The target was a putative LAGLIDADG homing endonuclease from Ulotrichales.

Target sequence: MLKSIKQNENKPCTFGAGQKGDCQKYISIHAPKAKKAVSEEEFGHFLAGLIDSDGSIAKPGYVQIDFHTNDISVAYYIKKRIGYGKISQEKKRFSVRYRCTPTPGLVLIADLIRNKLKHSSKIDQFNSRLVPKLNCDPTTYTDCDILQNHWLAGFIQGDGCLSILQCKNRNKTSLKSTIVIQISQKTEKLLSLIQTYLGGYVGYRKSQDTFYYITGSFTSAVLFINYLDRFQLMGNKLTQYWLWRKAYLVFQTGLHLTPKGEAKLSLKKAQLSKLRANKLETLSQDDLDYRLQAKLKRKAKRSASTVTE

Starting minibinder sequence: MRRELREEFEEFMEDLEERLEEEPGFDDEELFEEFLHYMMQEVGVDFDELEEAMERFDSFEDIFEYLARR

Backbone model:
């Protein structure tokens, strides 16, 4: 199909890789219950996606994954699931780092992610840094349907941006709002893979020497929602997703073209922006001290209530 | 702002408006998506800058004018 800049060859209402079509613009009004990867295979794909986005395998042969401060709960989940590693806070960046150095933990991670990594630099790191240290089997790129496992959820968890955009007046169009997925990467290959399955655009920014994936289409939004409902994000990012999903329901009904729908989207946009903000980065020391004291007061109050209740 | 960049943007917007009128499969959401892609690729802004500009300005032209100067 060559009717638009989007270079997706599959137009019919056929569900699958590279699918593009207007007939798939509807989602259920009922979001699924929150769930996590159950099996080691499912978790391995999610972990590989995290490492492909915000992780690294350092030269000494240890594994680390960086998280936004707002997702420290995800870092603790990873530590609990693997059973090894330490979590530290990078104060100046307002980020959290999971790091695994013990050999038993590295063996577990290697087994979980082998043949599930897709980023060429992470594959090279695994094979040059983990394999010699652990004397284990190497990893290779495996071509698979990324819509059928948790890898993409792990990748979006790390590098994905879910957004709602509003522009009060646009020349010669009635659409004032749209829903967006954006991802930035140093290299193009994984973004082109995502484009193949989910549509959208891949481009390059000379000023930053980075590639990006972006889509604002409702067709792509539905494809992402159908995927992320099955293969879920975690923590703060999952909360962002639920808000973003609810915003799509406004677009789905056409209410976004009305003043009431635009106001509803504006509220959801503000809520989403607050969830994405690094609140610790913007807080003064007085605000942090106040929050700590309030937390301690609530904890003491709950302990007293537990005794009486 | 360079004259060539402004002239290229005007041609881009005219093309999009023509496509909106002439292509049955090209609608307002695809026009919006095309604008986002153009700003990131041809003007070279990042997504955070684009989000911020859309909160401050009322039209694609005003958003372009603001971001092309930076």
């Amino acid at each position: 199909m060559l009717k638009s800049i989007k270079q997706n060859e599959n137009k019919p209402c056929t569900f699958g890789a590279g699918q593009k079509g207007d007939c798939q613009k509807y989602i259920s009004i009922h979001a699924p219950k929150a769930k996590k990867a159950v099996s080691e295979e499912e978790f391995g794909h999610f972990l590989a996606g995290l490492i492909d986005s915000d992780g690294s395998i350092a030269k000494p042969g240890y594994v680390q994954i960086d998280f936004h401060t707002n997702d420290i709960s995800v870092a603790y989940y990873i530590k609990k699931r693997i059973g090894y590693g330490k979590i530290s806070q990078e104060k100046k960046r307002f980020s959290v780092r999971y790091r695994c150095t013990p050999t038993p933990g590295l063996v577990l991670i290697a087994d979980l992610i082998r043949n599930k990594l897709k980023h060429s630099s992470k594959i090279d790191q695994f094979n040059s840094r983990l394999v010699p240290k652990l004397n284990c089997d190497p990893t290779t790129y495996t071509d698979c349907d990324i819509l059928q496992n948790h890898w993409l959820a792990g990748f979006i968890q790390g590098d994905g941006c879910l957004s709602i955009l509003q522009c009060k007046n646009r020349n010669k169009t009635s659409l004032k709002s749209t829903i967006v997925i954006q991802i930035s990467q140093k290299t193009e290959k994984l973004l082109s893979l995502i484009q193949t399955y989910l549509g959208g655009y891949v481009g390059y920014r000379k000023s930053q020497d980075t590639f990006y994936y972006i889509t604002g289409s409702f067709t792509s939004a539905v494809l992402f929602i159908n995927y992320l409902d099955r293969f879920q994000l975690m923590g703060n990012k999952l909360t962002q997703y639920w808000l973003w999903r609810k915003a799509y329901l406004v677009f789905q009904t056409g209410l976004h073209l009305t003043p009431k729908g635009e106001a509803k989207l504006s509220l959801k946009k503000a809520q989403l922006s607050k969830l994405r903000a690094n609140k610790l980065e913007t807080l003064s020391q007085d605000d942090l001290d106040y929050r700590l004291q309030a937390k301690l007061k609530r904890k003491a109050k709950r302990s007293a209530s537990t005794v009486t209740e | 702002m360079r004259r060539e960049l402004r002239e290229e943007f005007e041609e881009f917007m005219e093309d999009l408006e023509e496509r909106l009128e002439e292509e049955p499969g090209f609608d307002d959401e695809e026009l919006f998506e095309e604008f986002l892609h153009y700003m990131m690729q041809e003007v070279g802004v990042d997504f955070d800058e684009l989000e911020e500009a859309m909160e401050r300005f009322d039209s694609f032209e005003d958003i372009f004018e603001y971001l092309a100067r930076r």

All structures and outcomes described here were predicted by computation rather than measured.

## Round 1: His37 to Leu

Binder His37, in helix 2, was mutated to Leu. The histidine had rested against target Tyr201 and Tyr212, hydrogen bonding to Tyr212 through both side chain and backbone. Predicted binding after the mutation was weaker, so the starting design remained the baseline. The variant could not be placed reliably on the target, perhaps because leucine offers these tyrosines neither a flat ring nor a polar group.

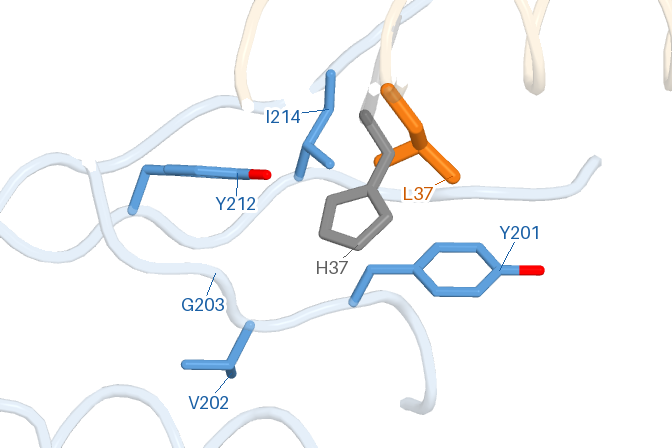
His37 to Leu, with the old side chain in gray, the new one in orange and target residues, including Tyr201 and Tyr212, in blue. Dashes in these pictures mark polar contacts in a single prediction; some don't hold up in repeat predictions, and the text doesn't count them.

## Round 2: Glu33 to Asp and Phe60 to Tyr

Binder Glu33 became Asp, and Phe60 became Tyr. Glu33, in helix 2, had lain against target Tyr201 and hydrogen bonded to Thr215 and the backbone of Gly216 and Ser217. Phe60, in helix 4, had touched target Cys167. When both mutations entered the baseline, modelled binding declined, and they were dropped. No dependable structure emerged. The shorter aspartate may have fallen short of its partners, although the tyrosine could also have contributed.

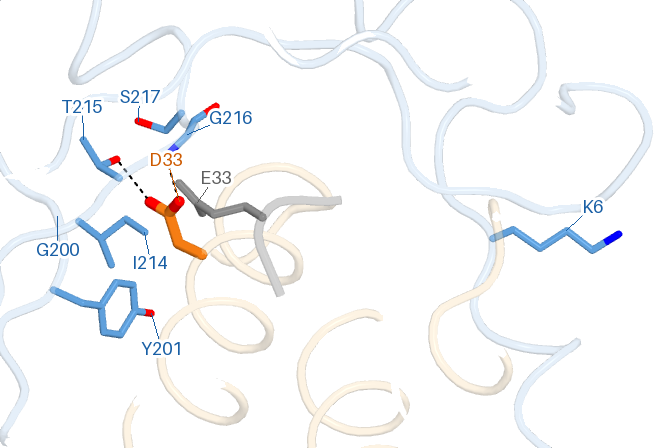
Glu33 to Asp, beside target Tyr201, Thr215, Gly216 and Ser217.

## Round 3: Phe32 to Ile

Binder Phe32, in helix 2, was changed to Ile. Its ring had contacted target Leu165, Lys176, Ser177 and Thr178. The result was a large predicted gain in binding, and the variant became the baseline.

Ile32 kept all those neighbors except Leu165. Elsewhere, binder Met54 reached target Cys167, while binder Asp46 lost a hydrogen bond to target Gln208. The smaller, branched side chain probably fitted better against this target strand, though the contacts alone did not explain so large a gain.

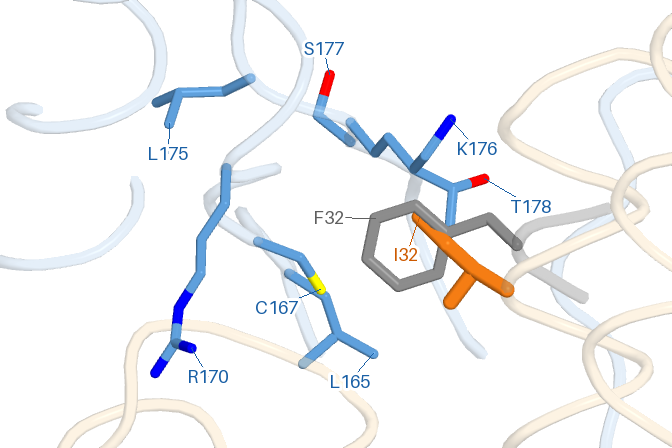
Phe32 to Ile, among target Leu165, Lys176, Ser177 and Thr178.

## Round 4: His37 to Asn and Glu51 to Asp

Binder His37, the partner of target Tyr201 and Tyr212, became Asn, and binder Glu51 became Asp. From helix 3, Glu51 had made a hydrogen bond to target Ser163 and a salt bridge with Arg276. Computed binding trailed the baseline by a wide margin, and neither mutation was kept. The bound position was uncertain, and the two effects could not be separated. Together with round 1, the result suggested that position 37 needed histidine's combination of ring and polarity.

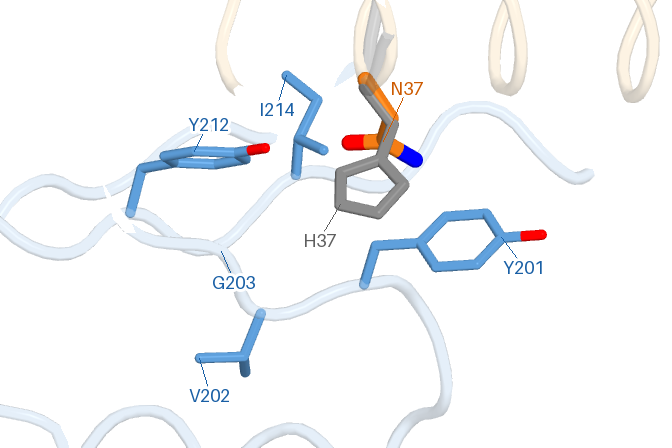
His37 to Asn, with the variant overlaid on the earlier design's pose near target Tyr201 and Tyr212.

## Round 5: Glu29 to Gly and Glu34 to Arg

In binder helix 2, Glu29 became Gly and Glu34 became Arg. The first had leaned on target Phe218, and the second had touched and hydrogen bonded to target Tyr201. The variant was predicted to associate with the target more readily than the baseline, and both mutations were carried forward.

Gly29 only grazed the target, while Arg34 preserved both interactions with Tyr201. Binder Asp27 now met target Phe218 and formed a salt bridge with Lys25, and binder Glu17 formed another with target Lys176. Binder Gln41 lost its packing against target Tyr212. Removing the side chain at position 29 may have made room for Asp27, but neither mutation was tested alone.

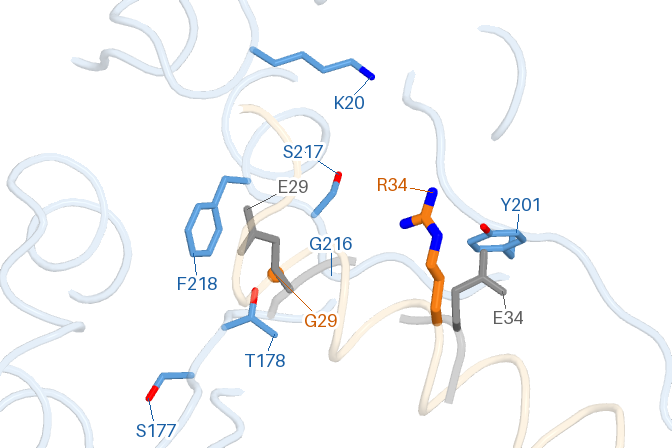
Glu29 to Gly and Glu34 to Arg, near target Tyr201, Ser217 and Phe218.

## Round 6: Leu31 to Phe

Binder Leu31, which touched target Lys176 from helix 2, was mutated to Phe. The mutation appeared inconsequential for predicted binding and was not kept. The ring met the same lysine, while binder Ser59 lost contact with target Lys168. The added bulk apparently found nothing new to cover.

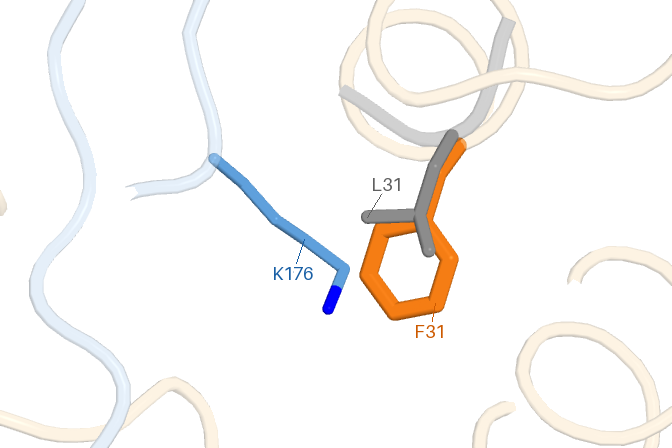
Leu31 to Phe, next to target Lys176.

## Round 7: Asp27 to Thr and Met54 to Phe

Binder Asp27 became Thr, and Met54 became Phe. Asp27 had engaged target Lys25 and Phe218 from a loop, and Met54, in helix 3, had covered target Leu165 and Cys167. Binding after these mutations was predicted to be weaker, so the baseline stood.

Thr27 made no lasting contact. Phe54 kept the methionine's neighbors, and its backbone hydrogen bonded to target Lys269, but binder Glu33 lost its hydrogen bonds to target Thr215 and Gly216. That disturbance or the missing Lys25 salt bridge could explain the decline.

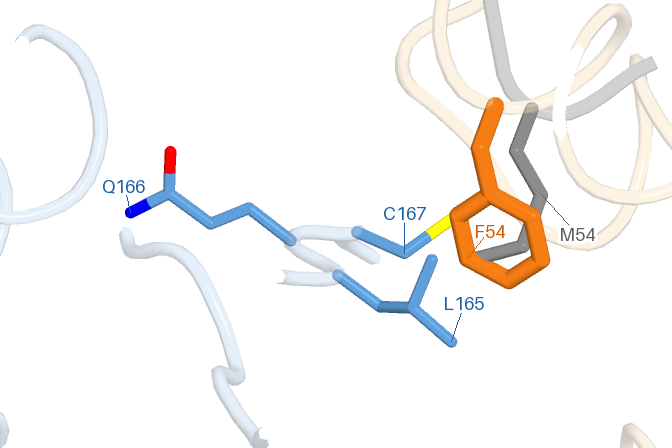
Met54 to Phe, against target Leu165, Gln166 and Cys167.

## Round 8: Glu17 to Pro and Met40 to Tyr

Binder Glu17 became Pro, and Met40 became Tyr. Glu17, in helix 1, had hydrogen bonded to target Asn169 and paired with Lys176, while Met40, in helix 2, had touched target Tyr212. When the pair was introduced, modelled binding declined sharply, and it was discarded.

Pro17 lost both partners. Tyr40 contacted target Gln182, Arg205, Tyr212 and Ile214, but the binder moved, and its Arg34 lost the hydrogen bond to target Tyr201. Proline may have distorted its helix, or the bulky tyrosine may have pushed the binder out of place.

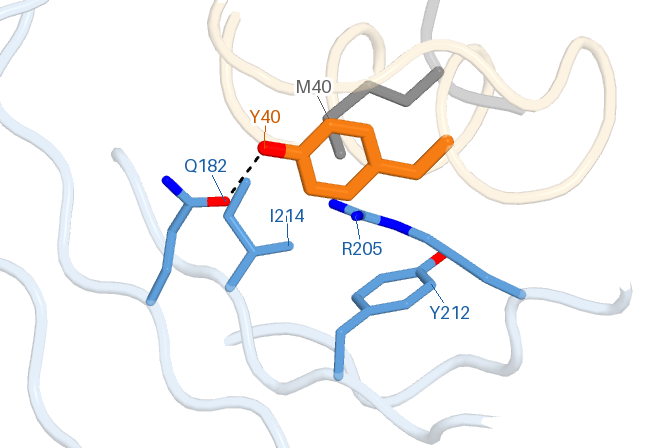
Met40 to Tyr, among target Gln182, Arg205, Tyr212 and Ile214.

## Round 9: Gly25 to Tyr

Binder Gly25, a loop residue that just brushed target Lys25, was changed to Tyr. The predicted result was parity with the baseline, which was retained. The tyrosine found no stable partner, probably explaining the lack of benefit, and binder Asp58 lost its salt bridge with target Lys168.

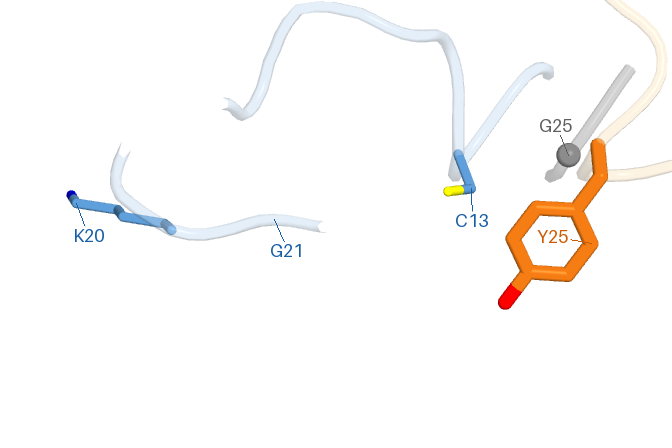
Gly25 to Tyr, with target Cys13, Lys20 and Gly21.

## Round 10: Asp46 to Glu

Binder Asp46, lying against target Arg205 in the loop between helices 2 and 3, became Glu. Computed binding resembled that of the baseline, so Asp stayed. The longer side chain touched target Gln208 instead, apparently an even exchange.

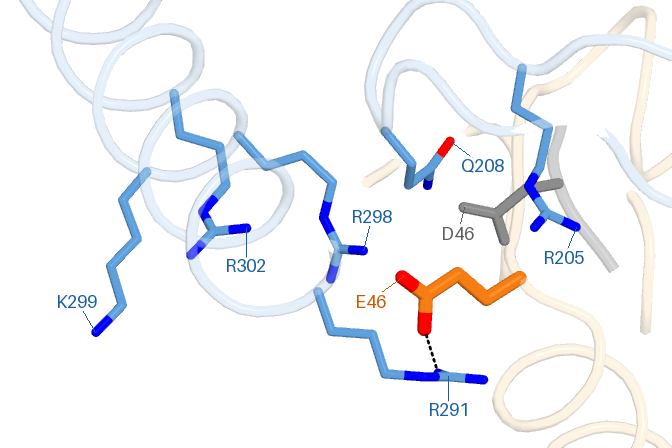
Asp46 to Glu, with target residues including Arg205 and Gln208.

## Round 11: Glu51 to Met and Arg70 to Val

Binder Glu51, the partner of target Ser163 and Arg276, became Met. The binder's last residue, Arg70, which had no consistent contact, became Val. The variant was expected to associate about as readily as the baseline and was not adopted.

Met51 traded its predecessor's polar interactions for contact with target Leu165, which binder Phe47 no longer touched. Binder Gln41 gained hydrogen bonds to target Tyr212 and the Tyr204 backbone. The Arg276 salt bridge thus seemed replaceable, perhaps because these gains offset its loss.

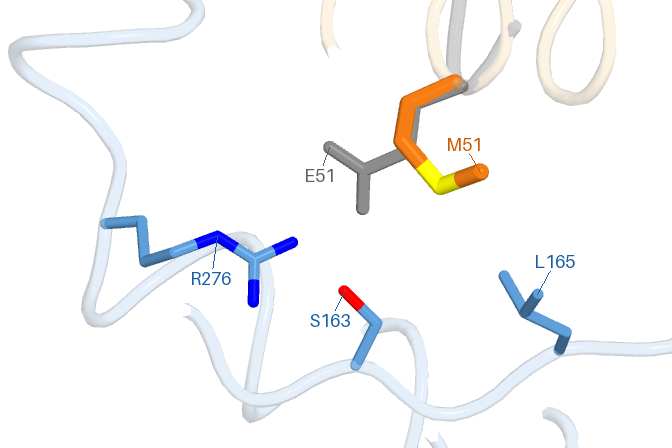
Glu51 to Met, near target Ser163, Leu165 and Arg276.

## Round 12: Arg70 to Asp

Binder Arg70, still without a regular partner, was mutated to Asp. Reversing the charge appeared to matter little for predicted binding, and the baseline was unchanged. Asp70 skimmed target Ser303, and binder Arg69 came near the likewise positive target Lys299. The tail was probably too loosely engaged for either to count.

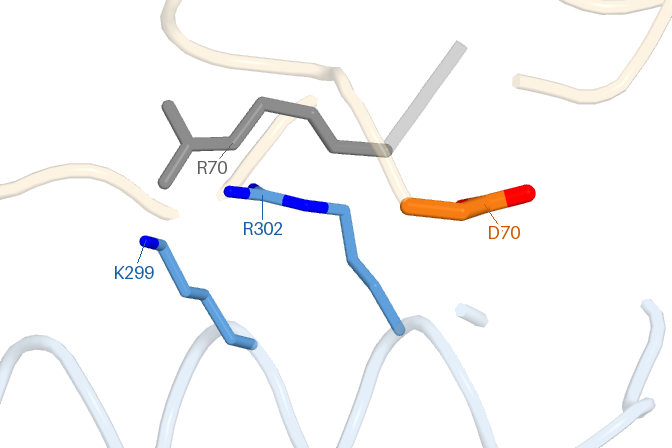
Arg70 to Asp, with target Lys299 and Arg302.

## Round 13: Glu30 to Phe

Binder Glu30, which sat against target Ser217 early in helix 2, was changed to Phe. Predicted binding after this mutation was far weaker, and it was rejected.

Phe30 had no settled contact, and the binder changed position. Its Ile32 gained contacts with target Leu165, Gln166 and Cys167, but its Glu17 lost target Asn169 and Lys176, and its Asp27 lost the salt bridge with target Lys25. A large nonpolar ring probably could not be accommodated beside the serine, so a single mutation undid interactions well beyond its own site.

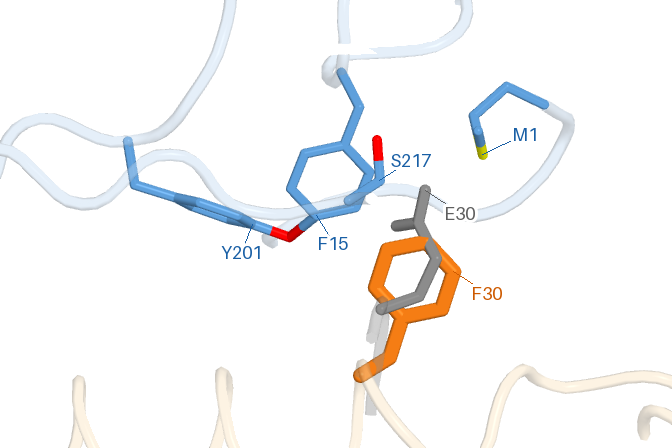
Glu30 to Phe, with target Met1, Phe15, Tyr201 and Ser217.

## Round 14: Asp58 to Glu

Binder Asp58 became Glu. This loop residue had held target Lys168 through packing, a salt bridge and a hydrogen bond between their backbones. When the mutation was introduced, modelled binding held steady, and Asp was retained. Glu58 lost only the salt bridge, suggesting, as in round 9, that this charge pair contributed little.

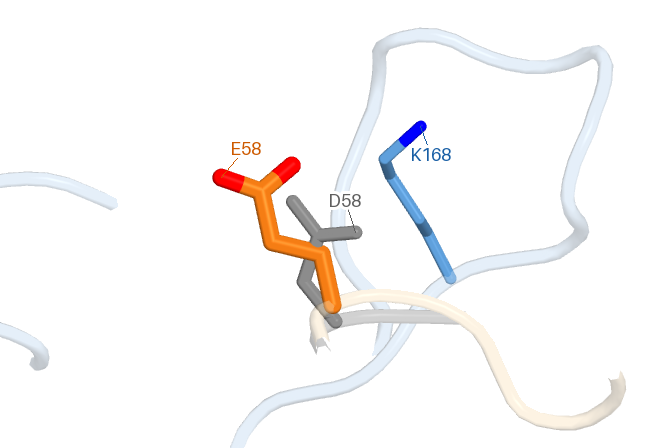
Asp58 to Glu, beside target Lys168.

## Round 15: Arg70 to Lys

The binder's unengaged Arg70 was changed to Lys, preserving its charge. Predicted binding was on a par with the baseline, which stayed in place. Lysine also made no persistent contact, consistent with a position that had little role at the interface.

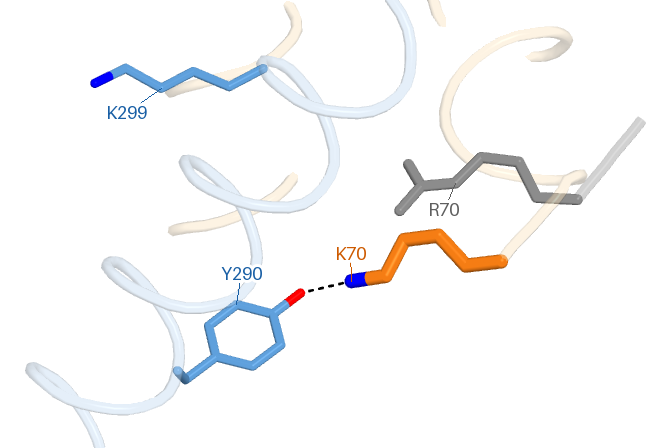
Arg70 to Lys, with target Tyr290 and Lys299.

## Round 16: Ser59 to Asn

Binder Ser59, a loop residue touching target Lys168 and Arg170, became Asn. Computed binding was similar to the baseline's, and the mutation was not kept. Asn59 additionally reached target Asn169, while binder Phe47 lost contact with target Leu165. These small changes may have cancelled out.

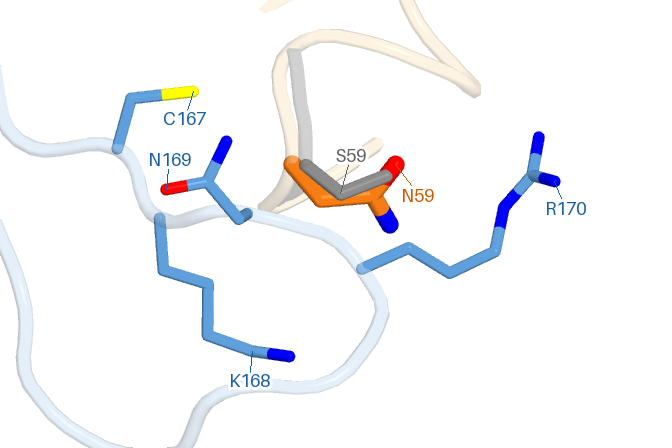
Ser59 to Asn, alongside target Cys167, Lys168, Asn169 and Arg170.

## The final design and what the predictions favored

The best design came from round 5 and carried Glu29 to Gly, Phe32 to Ile and Glu34 to Arg. It was predicted to bind far better than the start, with a confidently modelled interface.

Final sequence: MRRELREEFEEFMEDLEERLEEEPGFDDGELIERFLHYMMQEVGVDFDELEEAMERFDSFEDIFEYLARR

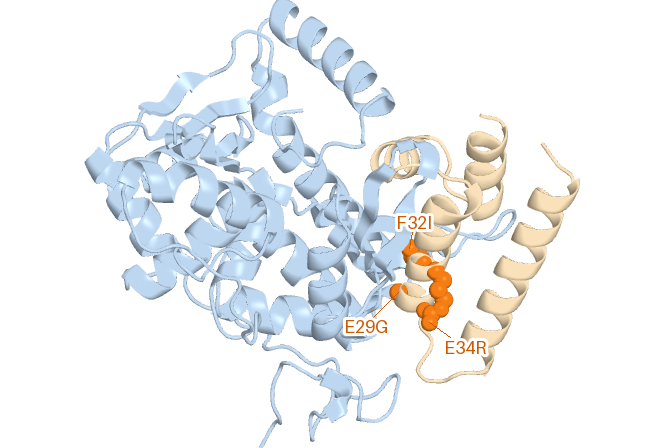
The whole final complex, with the target in pale blue, the binder in pale orange and side chains that differ from the start as orange spheres.

The predictions favored an interface built on binder helix 2: a compact hydrophobic Ile32 against target Lys176 to Thr178, Glu33 hydrogen bonding along target Thr215 to Ser217, and the polar ring of His37 against target Tyr201 and Tyr212. Binder Gly29 and Arg34 were favored as a pair. Binder Leu36, Phe47 and Met54 supplied hydrophobic cover around target Leu165, although the first two were never varied. Around this core, acidic side chains met the target's positive charges, notably binder Glu17 with target Lys176 and binder Asp27 with target Lys25.

The predictions argued against Phe at binder position 30 and Leu at 37. Shortened acids at 33 and 51, Asn37, Pro17, Thr27 and larger aromatics at 40, 54 and 60 also warranted caution, though each was tested only in a pair. The substitutions tried at 25, 31, 46, 58, 59 and 70 were tolerated but offered no predicted gain.